A nanobody against a YdbC family protein

A cysteine, the only one in the target's sequence, sits in a strand between a glutamate and a short run of hydrophobic residues. That strand belongs to a YdbC family protein from Eubacteriales, and the sequence here may be just one domain of it.

Target: MRIESEITECVAVLSMNEKTGWQKELNYVSWGGDPPKLDIRDWAPDHEKAGRGARLTKAEAKRLREALEEMDLED

Starting nanobody: QVQLVESGGGSVQAGGSLRLSCAASGTTSSIKLVGWFRQAPGKEREGVAALITGNGNTYYADSVKGRFTVSLDNAKNTVYLQMNSLKPEDTALYYCAASDRYYGIIRLPSNYDYWGQGTQVTVSA

The two are predicted to dock like this:
């Protein structure tokens, strides 16, 4: 059974495959009508299809932010 | 170098419609993301809508979803913002912005490299 998704808020685009138009995005997504969660995921053009990704709780997102801030990602 | 010129602003009564245009010139082939922002008096500039030129994906602030539509005419290098069902709270100076990147926080003004001078939209009750 396919679980329907709804992007309730688009936050950021992280990358795009210019040949296919698929994008890795950070969004708030509701799955099956559940309350939205932060979500990092590949999406087809026009968000027609949800690809691979991970849902994040608020606590996981906070810990991810803290971990990333300690990394030398340069630029 | 990219230049952006907005047009189409004006005064309208609540419930009315306006279409804003953003004509791009210069090295426009490098543009990957186009956004519309607005700034009301005493408020910070906020993202309203955006479009990624490569795949046509669009993004909207919650306050305008269902009422505003962003679109692109590649042949004319022009981005449009169709604003329907306008409300007094939509009154603002509207800016077109563009970036050579399609990544980053879509509604954040610092994510955009090129800006127009703005066009005023006034919606009366």
């Amino acid at each position: 059974m396919r679980i329907e998704s709804e992007i309730t808020e688009c936050v950021a685009v992280l990358s795009m495959n210019e040949k296919t138009g698929w994008q890795k995005e950070l969004n708030y997504v509701s799955w099956g009508g559940d309350p939205p969660k932060l979500d990092i995921r590949d999406w087809a053009p026009d968000h027609e299809k949800a690809g691979r990704g991970a849902r994040l709780t608020k606590a996981e997102a906070k810990r991810l932010r803290e971990a990333l801030e300690e990394m030398d990602l340069e630029d | 170098q990219v230049q952006l010129v907005e047009s189409g602003g004006g005064s309208v009564q609540a419930g009315g419609s306006l279409r804003l245009s953003c004509a791009a010139s210069g090295t426009t082939s490098s543009i990957k993301l186009v956004g519309w922002f607005r700034q009301a008096p005493g408020k910070e500039r906020e993202g309203v809508a955006a479009l990624i030129t490569g795949n046509g994906n669009t993004y909207y602030a919650d306050s305008v979803k269902g009422r505003f539509t962003v679109s692109l005419d590649n042949a004319k290098n022009t981005v449009y913002l169709q604003m329907n069902s306008l409300k007094p709270e939509d009154t603002a100076l509207y800016y077109c912005a563009a970036s050579d990147r399609y990544y980053g926080i879509i509604r954040l003004p610092s994510n955009y490299d090129y800006w127009g001078q703005g066009t005023q939209v006034t919606v009366s009750a």

Numbering runs sequentially along each chain, with no antibody scheme. All structures and outcomes were computed, and none was confirmed by experiment.

At the start, the binder's CDR3 loop lay along the strand, with Gly104 and Ile106 making backbone hydrogen bonds to the target's Val13 and Val11, and Arg107 pairing with its Glu9. From CDR2, Tyr59 rested on the target's Cys10 and His47. Every edit below was made to the binder and compared with the baseline, the best design up to that point.

1. The Tyr102His+Gly104Trp variant was predicted to bind more avidly than the starting design. Trp104 kept the backbone bond to the target's Val13 and added packing on Ala12 and Val13, while His102 kept the target's Met16 but left Ser15. The pose shifted: the binder's Asn55 lost its contacts, Ile52 and Asn57 settled on the target's Cys10, and framework Lys65 paired with Glu9. Covering hydrophobic surface that glycine could not reach may have helped, though neither edit was isolated. Both entered the baseline.

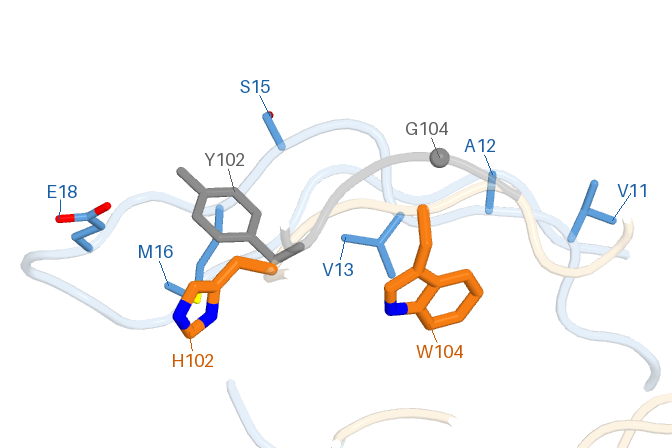
Tyr102His+Gly104Trp beside the target's Val13 and Met16, with old side chains in gray, new ones in orange and target residues in blue. Each close-up shows one of several predicted models, with close polar atoms joined by dashes; the text follows the consensus of the predictions, so the two can differ.

2. Tyr59Phe+Tyr103Gly was likely a major setback. Tyr59 had been lying against the target's Glu9 and Tyr103 against its Leu14, but the variant could not be placed reliably. Losing a hydroxyl at one position or a whole side chain at the other could have been responsible.

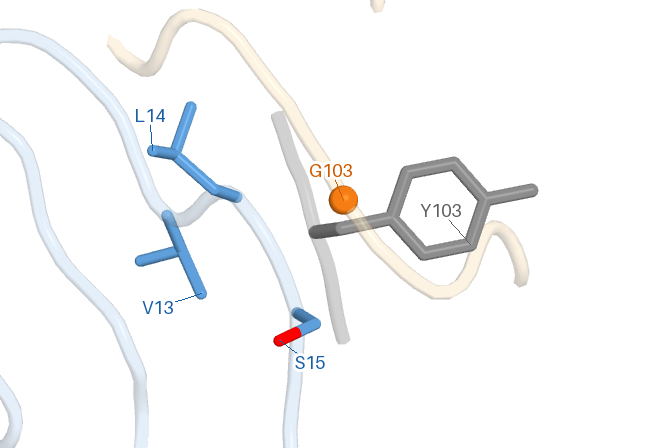
Tyr103Gly near the target's Val13, Leu14 and Ser15.

3. With Tyr59Val+Tyr103Pro+Ile105Val, predicted binding was far worse. The same tyrosines were replaced, along with an isoleucine that touched the target's Ala12, and no convincing complex emerged. Proline restricts the backbone, which might have disturbed the neighboring strand pairing, but the blame could not be divided.

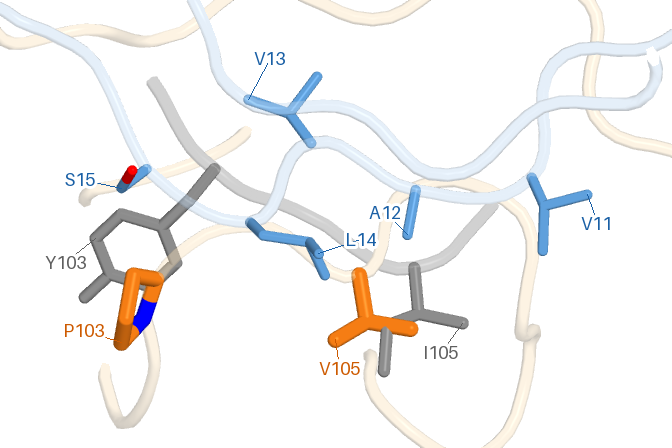
Ile105Val and Tyr103Pro along the target's Val11 to Ser15.

4. Next came His102Arg, and the modelled result was a decline in binding. Arginine kept the contact with the target's Met16 and added a salt bridge to Glu18, so the contacts did not explain the loss. In general, an exposed charge pair can earn little, because water competes for both partners.

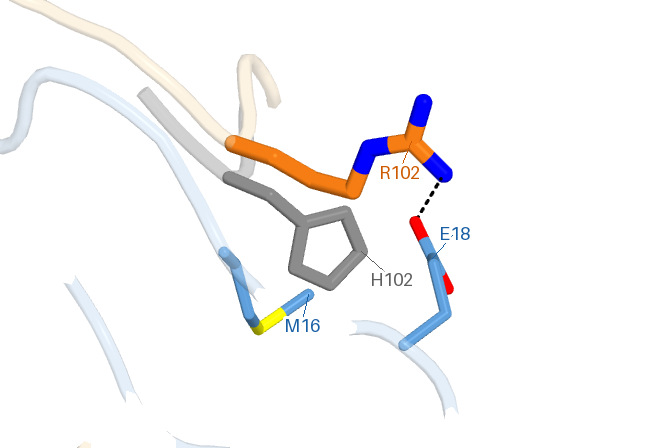
His102Arg with the target's Met16 and Glu18.

5. The His102Arg+Ile106Val variant was expected to bind less avidly than the baseline. Arg102 again reached the target's Glu18. Val106 held on to Val11 but lost isoleucine's contact with Cys10, which gained a backbone bond from the binder's Thr58. Since His102Arg had lost ground alone, this said little about the valine.

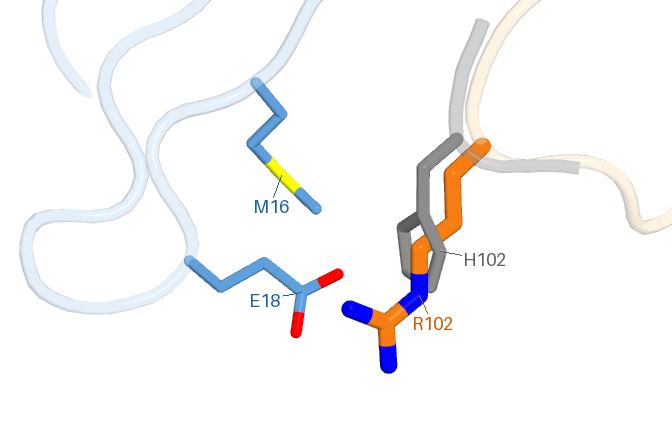
His102Arg, from the double edit, next to the target's Met16 and Glu18.

6. Ile52Arg+Ile106Tyr was likely a big step backward. Both isoleucines had packed against the target's Cys10, and their replacements left the binding position uncertain. A long charged side chain and a bulky ring may have been too much for that nonpolar spot.

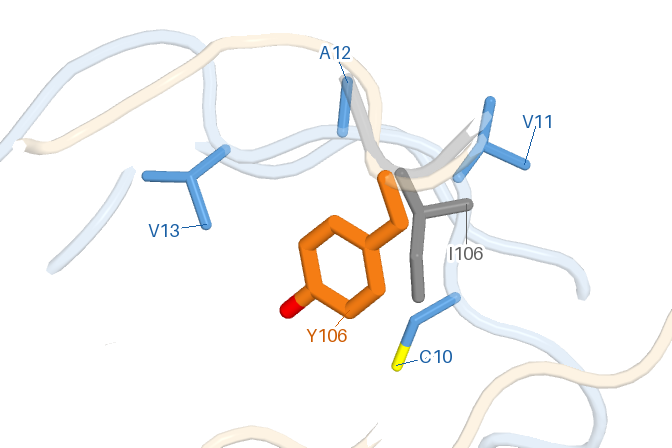
Ile106Tyr beside the target's Cys10 to Val13.

7. For Tyr59Arg+His102Val+Tyr103Trp, the prediction was much weaker binding. The original residues had touched the target's Glu9, Met16 and Leu14, respectively. Arginine near a glutamate looked reasonable on paper, but there was no dependable structure to show whether they met.

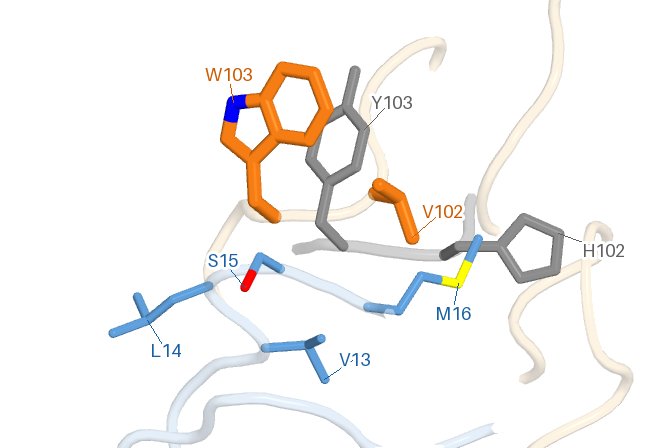
His102Val and Tyr103Trp near the target's Val13 to Met16.

8. Tyr103Ile was tried alone, and computed binding fell sharply. Tyrosine had covered the target's Leu14, whereas the isoleucine variant found no trustworthy fit. Both side chains can pack against leucine, so the old contact did not account for the drop.

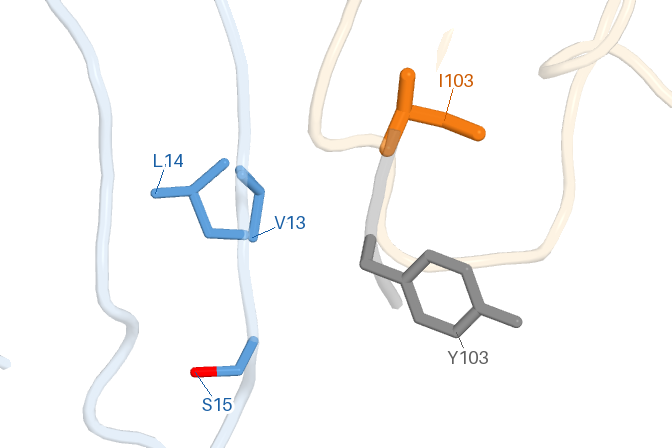
Tyr103Ile laid onto the earlier design's pose, with the target's Val13, Leu14 and Ser15.

9. The Trp104Arg+Ile105Met variant was predicted to bind far less avidly than the baseline. The replaced residues had both packed on the target's Ala12, with tryptophan also covering Val13, and the new complex was too uncertain to read. Putting a charge on that hydrophobic patch was one plausible cause.

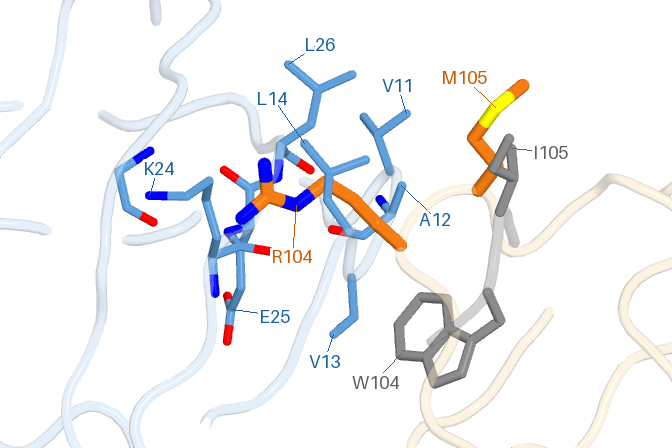
Trp104Arg+Ile105Met laid onto the earlier design's pose, near the target's Val11 to Leu14, Lys24 to Leu26 and Arg41.

10. Asn57Ser was likely a wash. Asparagine had rested on the target's Cys10, while the shorter serine only grazed Cys10 and His47. The amide apparently contributed little here, and the baseline stayed as it was.

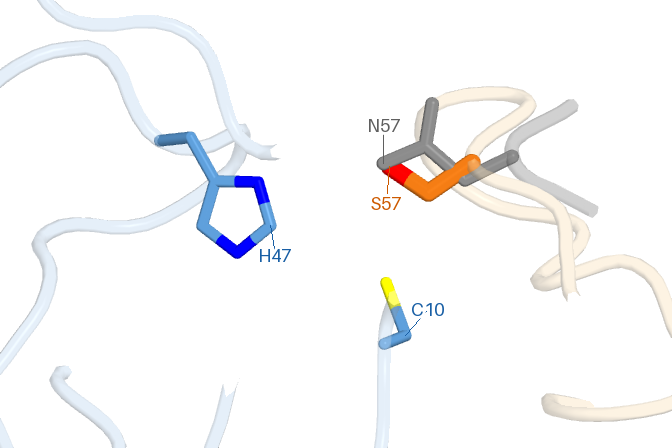
Asn57Ser with the target's Cys10 and His47.

11. With Ile52Val+Asn57Ser+Tyr103Ile, predicted binding was better. Val52 merely brushed the target's Cys10, but Ser57 packed against it and the binder's Thr58 made a backbone bond to it. Ile103 touched the target's Leu14 and Ser15. On their own, Asn57Ser had been neutral and Tyr103Ile very costly, so context evidently mattered. Perhaps the smaller CDR2 side chains let that loop settle against the strand. All three edits were carried forward.

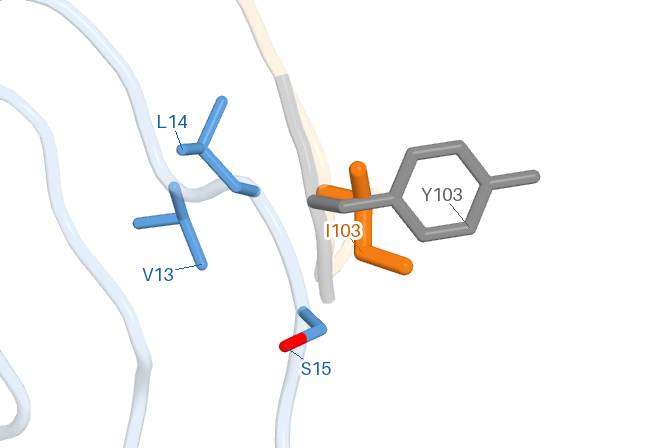
Tyr103Ile, from the triple edit, against the target's Val13, Leu14 and Ser15.

12. His102Leu came next, and the modelled outcome was a steep decline. Histidine had leaned on the target's Met16, and with leucine the binder had no clear placement. Leucine usually suits a methionine neighbor, so histidine's flat shape or polarity may have mattered more than hydrophobicity.

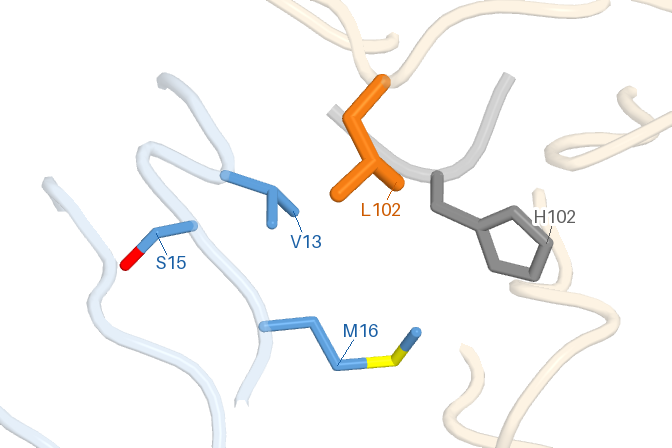
His102Leu near the target's Val13, Ser15 and Met16.

13. The Tyr59Met variant was expected to bind more avidly than the baseline. Methionine packed on the target's Glu9 as tyrosine had, and the binder's Arg107 regained the salt bridge to Glu9 seen in the starting design. A slimmer, flexible side chain may have left room for that pairing. The edit was kept.

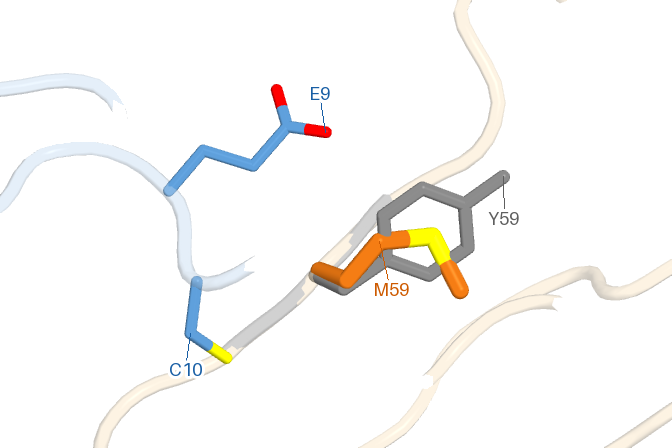
Tyr59Met with the target's Glu9 and Cys10.

14. Arg107His was likely a severe setback. Arginine had formed the salt bridge to the target's Glu9, and without it no credible complex appeared. Histidine is shorter and mostly uncharged at neutral pH, which probably made it a poor substitute.

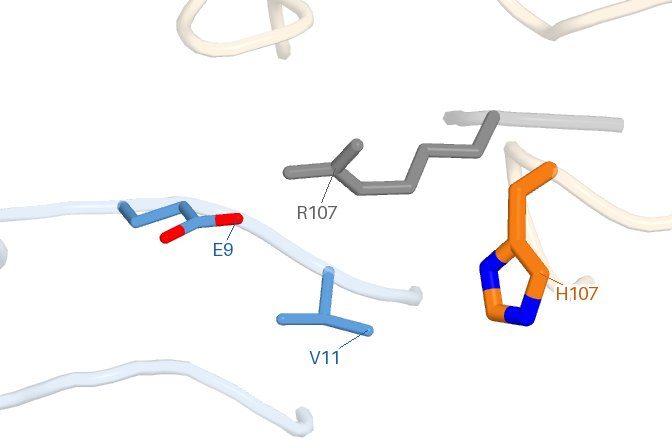
Arg107His near the target's Glu9 and Val11.

15. Ile106Val, now on its own, was predicted to bind better. Valine preserved the packing on the target's Cys10 and Val11 and the backbone bond to Val11. Meanwhile the binder's Val52 and Trp104 closed on Cys10, and its Asn55 met the target's His47. Trimming a single carbon seemed to allow a snugger fit, and the edit joined the baseline.

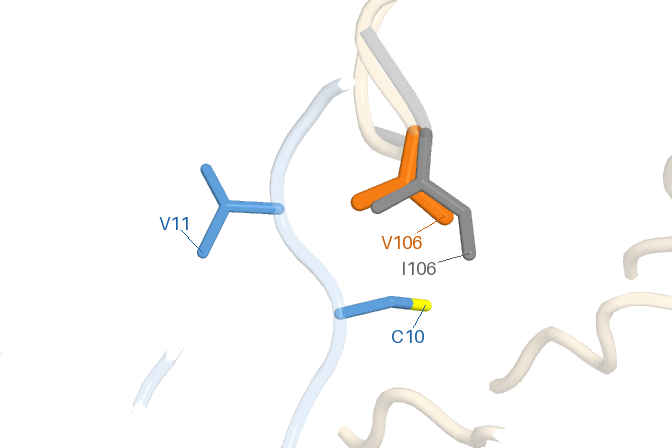
Ile106Val against the target's Cys10 and Val11.

16. For His102Ile+Trp104Val+Arg107Tyr, the computed outcome was a large decline. These edits replaced the side chains that met the target's Met16, its Cys10, Ala12 and Val13 patch, and its Glu9. No reliable arrangement remained, and any of the three could have contributed.

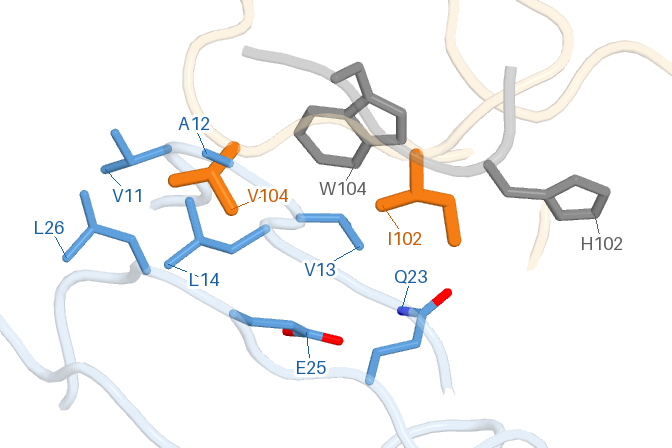
Trp104Val and His102Ile laid onto the earlier design's pose, near the target's Val11 to Leu14, Gln23, Glu25 and Leu26.

The best design came from trial 15 and carried Ile52Val+Asn57Ser+Tyr59Met+Tyr102His+Tyr103Ile+Gly104Trp+Ile106Val. It had a confidently modelled interface and was predicted to bind far better than the starting nanobody.

Final nanobody: QVQLVESGGGSVQAGGSLRLSCAASGTTSSIKLVGWFRQAPGKEREGVAALVTGNGSTMYADSVKGRFTVSLDNAKNTVYLQMNSLKPEDTALYYCAASDRHIWIVRLPSNYDYWGQGTQVTVSA

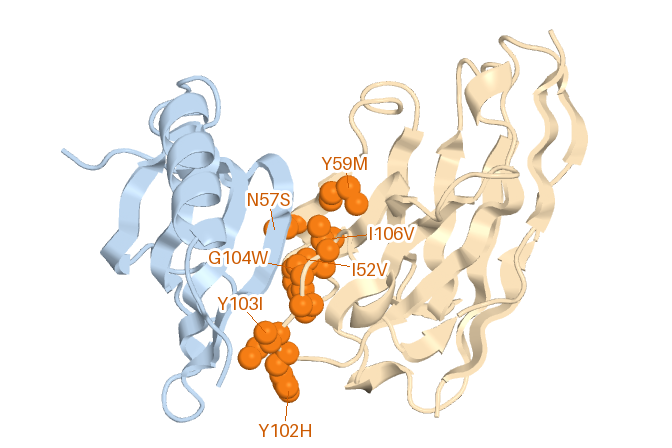
The final complex, with the target in pale blue, the binder in pale orange and the side chains that differ from the start as orange spheres.

For this target, the predictions favored a binder that pairs its backbone with the strand, joining binder positions 58, 106 and 104 to the target's Cys10, Val11 and Val13. Around Cys10 they preferred compact side chains: Val52, Ser57 and Val106. The target's Ala12 and Val13 suited the broad ring of Trp104, although that position was never edited alone. The target's Glu9 called for the long, positive Arg107, with Lys65 also pairing and flexible Met59 alongside. At the target's Met16, His102 beat both arginine and leucine.

The predictions argued against shortening and neutralizing position 107, and against the combinations that put bulk or charge around Cys10 or removed Trp104. Position 103 called for caution, since isoleucine was favored there only in company with the smaller residues at 52 and 57.